User: The target is UPF0102 protein EV698_0134, from Pseudomonadota.

Target sequence: MSQTSQDKGAAAEEDALRYLQREGLRLRARNFRIRRGEIDLIMEDSGEIVFVEVRARTPSRFGDGIDSITSAKKRRLIAAAKAWLQRQRNEPMTRFDVIAVTPGSHQVEWIRDAFHADE

Starting nanobody, numbered sequentially along the chain: QVQLVESGGGLVQAGDSLRLSCAASGRTFSRSSYGWFRQALGKEREFVAVITKLLGSTYYTDSVKGRFTISRDNAKNTVYLQMNSLKPEDTAVYYCARLLRGYNSRSTSPEHYAYWGQGTQVTVSS

Folding the sequences together gives this model.
């Protein structure tokens, strides 16, 4: 019963997607990539587009899940979000959320508006 | 709670320029689109310009295209309207407002906006 780190990331992403869909959000895209960035999940919440970063959490190491997102990761998320948005027919409102998934337990922490593009 | 405060209006002559400012209080400035609207005496409030949140795209009513420029400075929580080549027809009270969630980021409908400022008078004499 061994899993690669890709398998563990895919399981966490699936847990996050299931959780967000249960909360009423609709999936618009997953694993959106450009050369300079990527987004794990792109969801829609009552007309607002939500760009979601999914992270696996190690309970013994976390003080705050938000604090572990580097400036470089934020820049990659923002670049991908802009690229995705420019392909859309309209320009909806947007936000960036983080989902932290505890491995093995499937427990999810949802951090709405975790950061902003001008941070 | 968001408060918006317009400034920079005044009495000018046709052909002059003015720069309006809209200062936002609160920590959520970067989370929305902002629009400028105007209301001339005896008329309904009409859309002038909008600047969107993430892409910073700008959209203008036809009568001001090429003369007015909307911009934003997220570090200063401020939206600007640079008004060049002003005409007597531009005379109005100018308002800024924040787009409500759930609408198109570039909506031109005043009903989709909230947190209207008090307005600043712009008067353009011929």
């Amino acid at each position: 019963m061994s899993q690669t780190s890709q398998d563990k990331g895919a399981a966490a992403e699936e847990d996050a997607l299931r959780y967000l869909q249960r909360e009423g959000l609709r999936l618009r895209a997953r694993n959106f990539r450009i050369r300079r960035g990527e987004i794990d999940l792109i969801m829609e919440d009552s007309g607002e587009i939500v760009f979601v970063e999914v992270r696996a959490r190690t309970p013994s190491r976390f003080g705050d899940g938000i604090d572990s997102i580097t400036s470089a990761k934020k820049r990659r998320l923002i670049a991908a979000a802009k690229a995705w948005l420019q392909r859309q027919r309209n320009e909806p409102m947007t936000r960036f959320d983080v989902i932290a998934v505890t491995p093995g337990s499937h427990q999810v922490e949802w951090i709405r508006d975790a950061f902003h593009a001008d941070e | 709670q968001v408060q918006l405060v317009e400034s920079g209006g005044g009495l000018v002559q046709a052909g002059d320029s003015l720069r309006l400012s809209c200062a936002a209080s609160g920590r959520t400035f970067s989370r929305s689109s902002y629009g400028w609207f105007r209301q001339a005496l005896g008329k309904e409030r009409e859309f002038v310009a909008v600047i969107t949140k993430l892409l910073g795209s700008t959209y203008y009513t036809d009568s001001v295209k090429g003369r007015f420029t909307i911009s934003r400075d997220n570090a200063k929580n401020t939206v600007y309207l640079q008004m060049n080549s002003l005409k007597p027809e531009d005379t109005a009270v100018y308002y800024c407002a924040r787009l409500l969630r759930g609408y198109n980021s570039r909506s031109t409908s005043p009903e989709h906006y909230a947190y209207w400022g008090q307005g600043t008078q712009v008067t353009v004499s011929s």

Expert: All the structures and binding effects discussed here are computed predictions, not measurements.

User: Would L55V/S105G be a step backward for this binder?

Expert: Yes, predicted binding worsens. In the starting design, CDR2's Leu55 lies against the target's Lys82, Leu85, Gln86 and Glu91, while CDR3's Ser105 hydrogen-bonds to the Glu91 backbone. The mutant has no reliable pose. Valine may be too short for that surface, but the effects of the two mutations can't be separated. The starting design remains the incumbent.

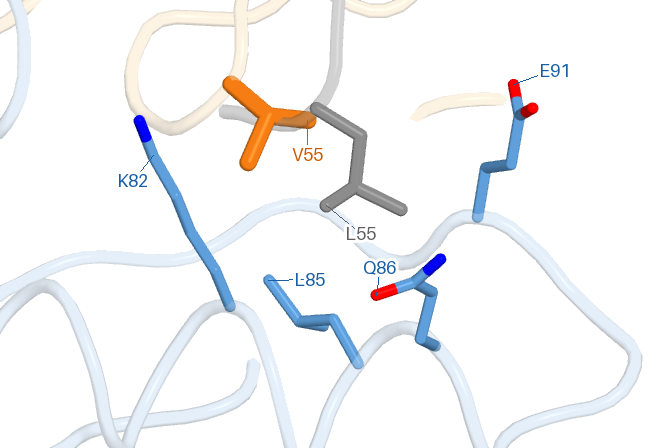
L55V beside the target's Lys82, Leu85, Gln86 and Glu91, with the old side chain gray, the new one orange and target residues blue. Dashes in these pictures mark polar contacts in a single prediction; only those that persist from model to model count as bonds in the text.

User: Identify the impact of N104L/S105D on binding strength.

Expert: Predicted binding strength decreases. CDR3's Asn104 only grazes the target's Asn90 and Glu91, while Ser105 sits against Glu91 and Pro92. Aspartate there would put a negative charge beside Glu91 and might be repelled, though with no dependable pose and a second mutation, that is conjecture.

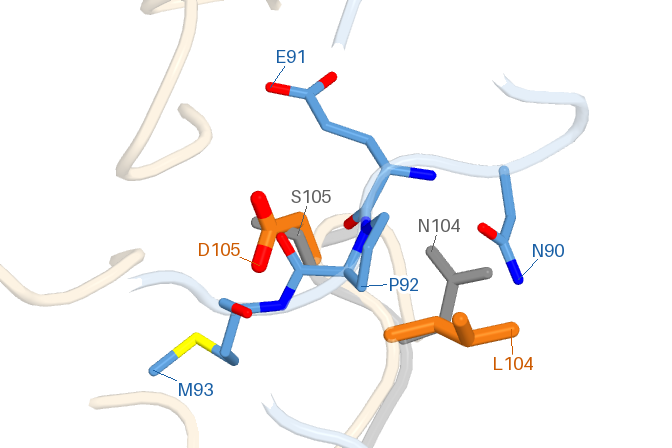
N104L/S105D overlaid on the incumbent's pose, near the target's Asn90, Glu91, Pro92 and Met93.

User: What is your verdict on Y59R/S105N: a help, a hindrance, or neither?

Expert: A hindrance, by prediction. CDR2's Tyr59 brushes the target's Glu91, so arginine might seem a good partner for that acid. Yet combined with asparagine in place of the hydrogen-bonding Ser105, it yields no convincing complex, and either mutation could be responsible.

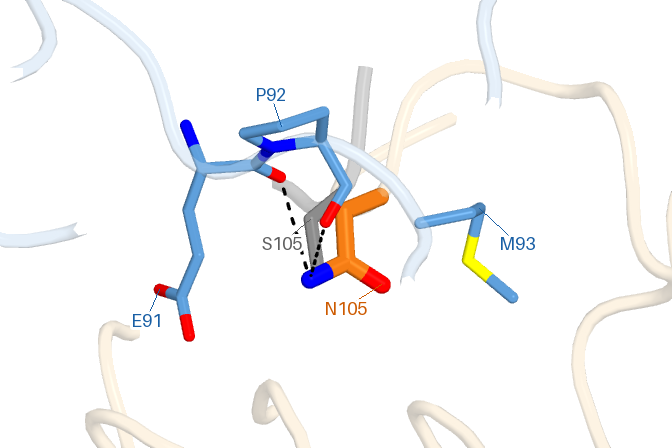
S105N with the target's Glu91, Pro92 and Met93.

User: Indicate whether Y59N/S105M raises, lowers, or preserves binding.

Expert: It lowers predicted binding. The binder gives up both the Tyr59 ring and the Ser105 hydroxyl near the target's Glu91, and methionine offers no comparable hydrogen-bond donor. The mutant's placement is too uncertain to show which change matters.

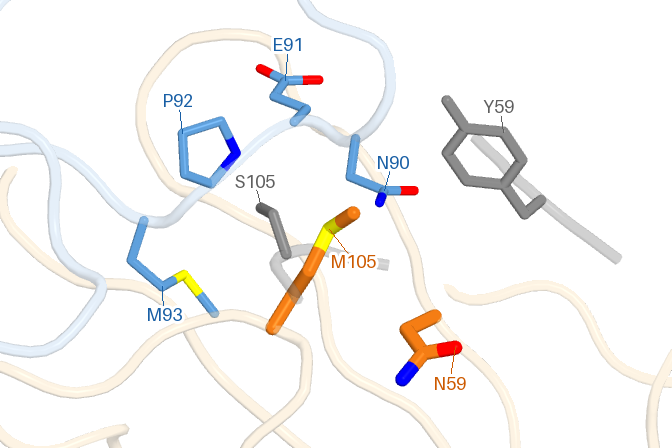
Y59N/S105M near the target's Asn90, Glu91, Pro92 and Met93.

User: Would Y59W/G102L set the binder back?

Expert: Yes, binding is expected to worsen. Tyr59 and CDR3's Gly102 make only glancing contact, with the target's Glu91 and Ser46 respectively. Both replacements add bulk, and leucine also restricts the backbone. Crowding or loop strain is possible, but no trustworthy pose emerges to confirm either.

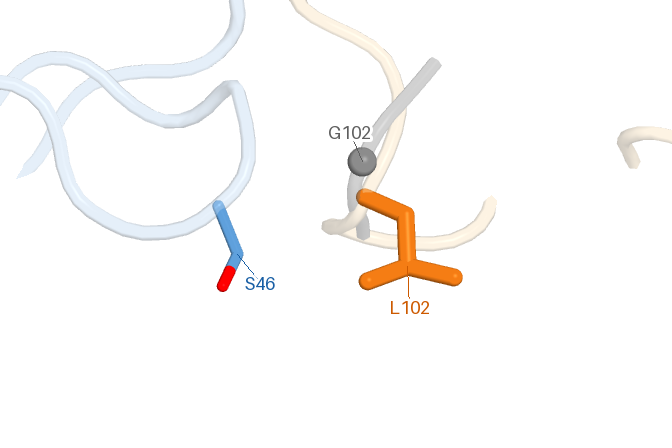
G102L overlaid on the incumbent's pose, near the target's Ser46.

User: How does L54V/R101Q affect binding strength?

Expert: Computed binding strength decreases. CDR2's Leu54 nestles among the target's Ala81, Lys82, Leu85 and Phe96. CDR3's Arg101 forms a salt bridge with the target's Glu48, though it also lies near the like-charged Arg95. The mutant finds no clear pose, plausibly because valine fills the hydrophobic patch less well, glutamine cannot make the salt bridge, or both.

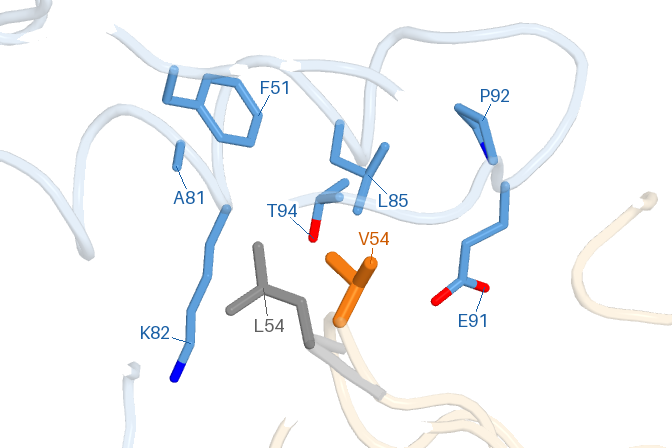
L54V overlaid on the incumbent's pose, among target residues including Phe51, Ala81, Lys82 and Leu85.

User: Is T52I a help, a hindrance, or neither?

Expert: A predicted hindrance. CDR2's Thr52 rests against the target's Glu91 and hydrogen-bonds to it, whereas the mutant cannot be placed reliably. Isoleucine keeps the branched shape but is larger and has no hydroxyl. As this is a lone mutation, it suggests that the position needs a small polar partner for Glu91.

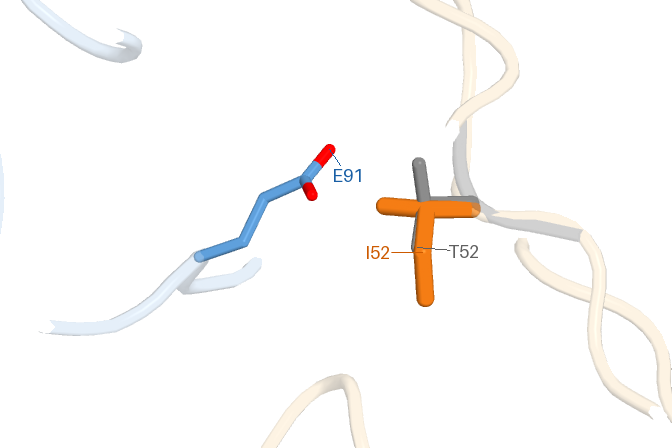
T52I overlaid on the incumbent's pose, beside the target's Glu91.

User: Does L100E/Y103G raise, lower, or preserve binding?

Expert: It raises predicted binding, and this mutant becomes the incumbent. In CDR3, Leu100 has no lasting target contact and Tyr103 only skims the target's Met93. Afterward, Glu100 grazes Met93, and Gly103 lightly meets Gly47, Pro92 and Met93. CDR1's Ser30 also comes to rest on the target's Asp118. Shedding the ring may let CDR3 settle better, but these light contacts don't establish a cause or single out either mutation.

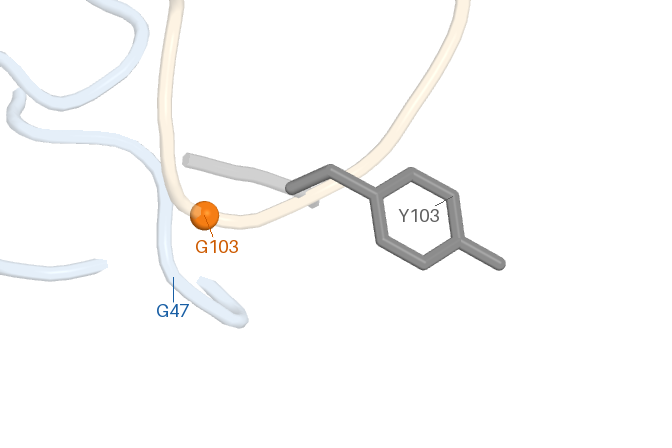
Y103G near the target's Gly47.

User: Would S105Q be a step backward?

Expert: No, in the prediction it is more like standing still. Glutamine keeps Ser105's backbone-to-backbone hydrogen bond with the target's Glu91 and its contact with Met93, and trades the other bond to the Glu91 backbone for one to the Pro92 backbone. A longer side chain can apparently fit here, but without gain, so the incumbent keeps serine.

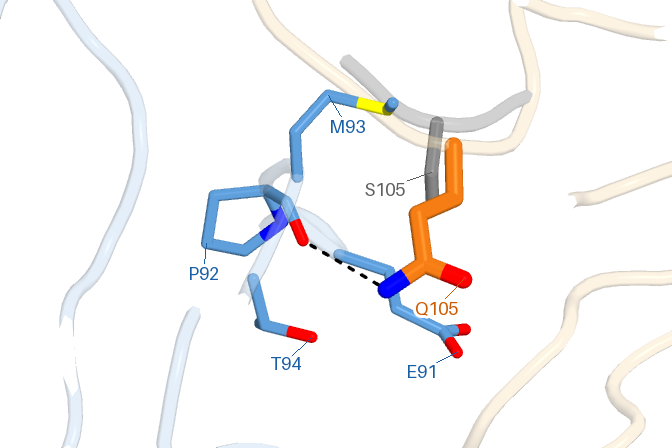
S105Q beside the target's Glu91, Pro92, Met93 and Thr94.

User: Identify the impact of N104D/S105G.

Expert: Predicted binding strength increases greatly, making this the new incumbent, with L100E/Y103G retained. Asn104 only brushes the target's Glu91, while Asp104 also brushes Pro92 and Met93. Gly105 gives up serine's other contacts but keeps the backbone-to-backbone bond with Glu91, and the binder's Tyr59 gains a hydrogen bond to that glutamate.

A more flexible loop may fit the target's backbone better, though neither mutation can take the credit alone. S105G also appears in the weaker-predicted L55V/S105G, so its value has to be read in context.

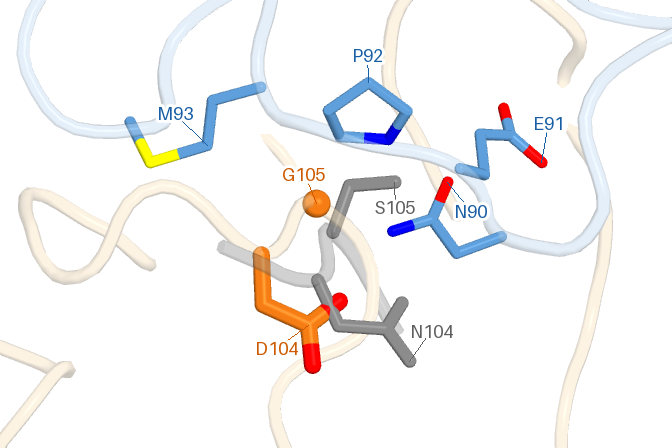
N104D/S105G alongside the target's Asn90, Glu91, Pro92 and Met93.

User: What is your verdict on S57K?

Expert: A major hindrance, as modelled. CDR2's Ser57 hydrogen-bonds to the target's Glu91, and with lysine no credible pose remains. Opposite charges might be expected to attract, but the binder's Thr52 and Leu55 already sit against that glutamate. A long side chain probably cannot fit where a short hydroxyl does.

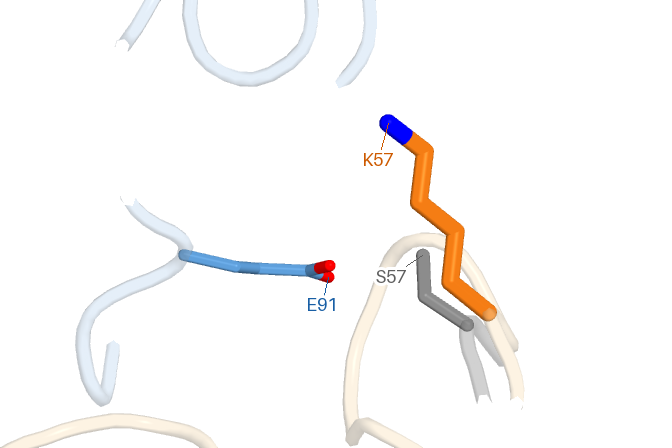
S57K beside the target's Glu91.

User: Indicate whether A114G raises, lowers, or preserves binding.

Expert: It raises computed binding, so A114G joins the incumbent. Neither alanine nor glycine at this CDR3 position makes sustained contact with the target, so the contacts don't explain the gain. An indirect effect on the loop's shape is one possibility.

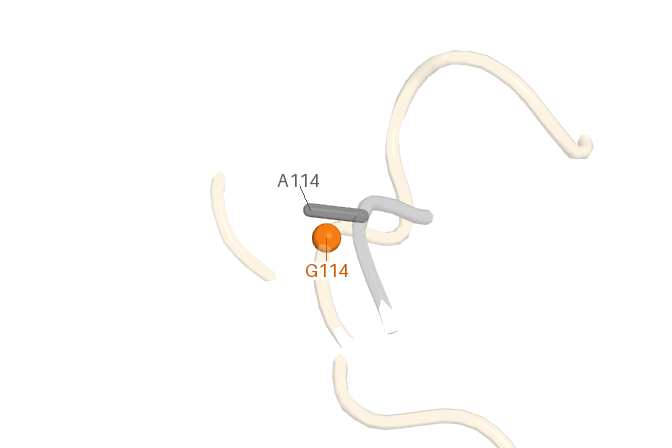
A114G, with no target residue close enough to be drawn.

User: Would K53G/S57T be a step backward?

Expert: Yes, modelled binding worsens. CDR2's Lys53 leans on the target's Thr94 and hydrogen-bonds to its backbone, and glycine loses both interactions. Thr57 keeps serine's bond to Glu91. Meanwhile CDR1's Arg31 leaves the target's His116 and Glu119, lying against Arg95 and forming salt bridges with Glu48 and Asp113 instead. Losing the lysine anchor seems the likelier cause, although the mutations are not tested apart.

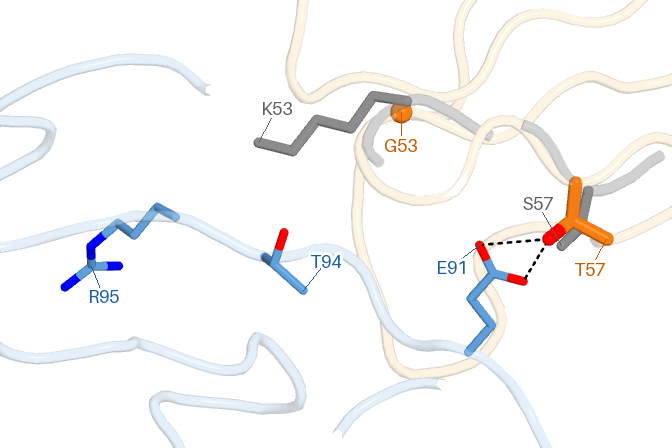
K53G/S57T with the target's Glu91, Thr94 and Arg95.

User: What does G105N do to binding strength?

Expert: Predicted binding strength decreases sharply. Asn105 lies against the target's Pro92 and Met93 but loses glycine's backbone bond to Glu91. The incumbent's backbone bond between Gly103 and the target's Met93 also disappears, as does Leu54's contact with Phe96.

Serine and glutamine both keep the Glu91 backbone bond in an earlier version of the loop, so size alone is an unlikely explanation. The present loop may need a backbone shape that glycine allows and asparagine disturbs.

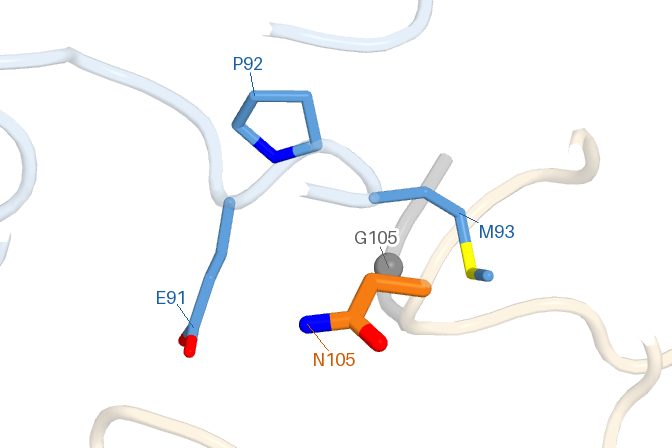
G105N beside the target's Glu91, Pro92 and Met93.

User: Is R101F/R106E a help, a hindrance, or neither?

Expert: A serious hindrance, by prediction. In the incumbent's CDR3, Arg101 only grazes the target's Met93, and Arg106 skims Arg89, Asn90 and Glu91. The mutant has no dependable pose. Such faint contacts hardly account for so large a drop, but removing both positive charges and adding an acid near Glu91 may upset the electrostatics.

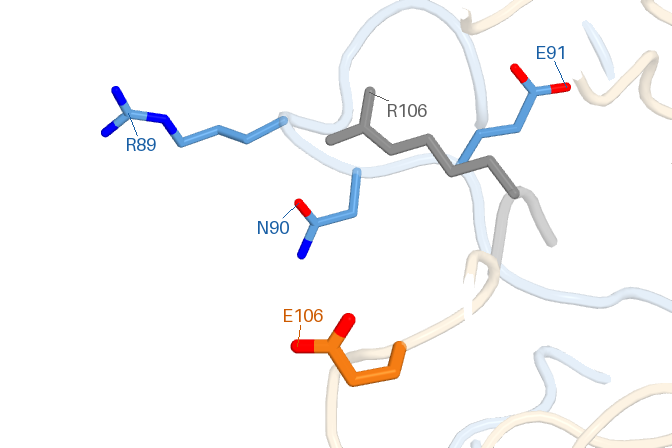
R106E overlaid on the incumbent's pose, near the target's Arg89, Asn90 and Glu91.

User: Does S32Y raise, lower, or preserve binding?

Expert: It lowers predicted binding. Neither serine nor tyrosine at this CDR1 position holds a contact with the target, so the interface offers no direct explanation. The bulky ring might disturb the binder's own loops next to Arg31.

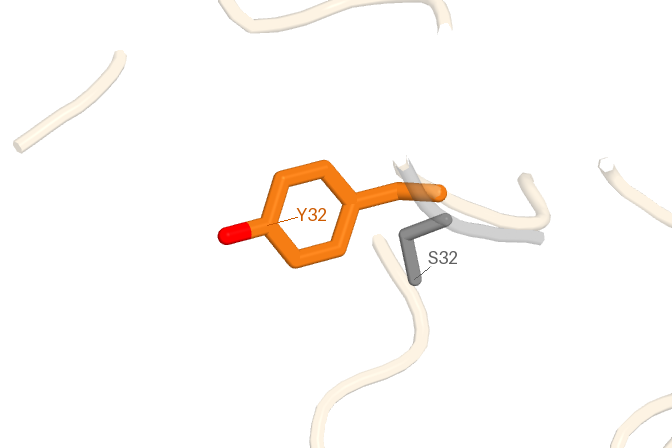
S32Y, with no target residue near enough to be shown.

User: Which design comes out best overall?

Expert: The incumbent carrying L100E/Y103G/N104D/S105G/A114G, all in CDR3. It is predicted to bind far better than the starting design, with moderate confidence in the modelled interface.

Its sequence: QVQLVESGGGLVQAGDSLRLSCAASGRTFSRSSYGWFRQALGKEREFVAVITKLLGSTYYTDSVKGRFTISRDNAKNTVYLQMNSLKPEDTAVYYCARLERGGDGRSTSPEHYGYWGQGTQVTVSS

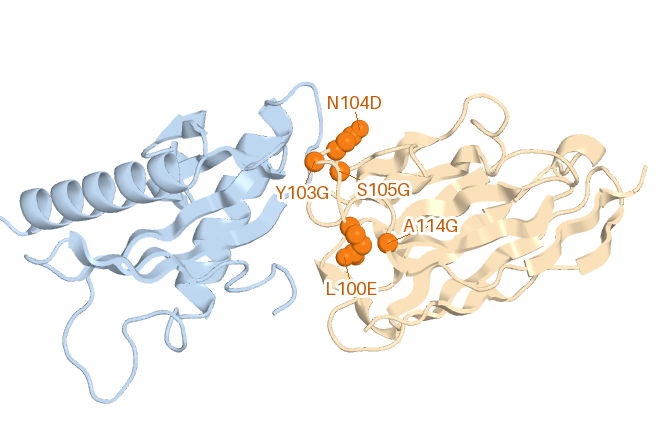
The whole final complex, with the target pale blue, the binder pale orange and the side chains that differ from the start as orange spheres.

User: What does this target want from a binder?

Expert: The predictions favor small hydroxyl side chains around the target's Glu91, supplied by the binder's Thr52 and Ser57. Beside them, they favor hydrophobic side chains with leucine's reach: Leu54 against the target's Leu85 and Phe96, and Leu55 against Lys82, Leu85 and Gln86. Lys53 adds a long hydrogen-bond donor for the Thr94 backbone.

In CDR3, they favor backbone pairing, with Gly103 bonded to the target's Met93 and Gly105 to Glu91, while Leu99 rests on Met93. Glu100 and Asp104 accompany those glycines without separate evidence of their own, and Gly114 seems to help indirectly. At the target's tail, the binder's Arg31 engages His116 and Glu119, while Ser30 and framework Asn74 meet Asp118.

The predictions argue against isoleucine at binder position 52, lysine at 57, tyrosine at 32 and asparagine in place of Gly105. Shortening Leu54 or Leu55 and replacing Lys53, Tyr59, Gly102, Arg101 or Arg106 also look risky, though that evidence comes only from paired mutations.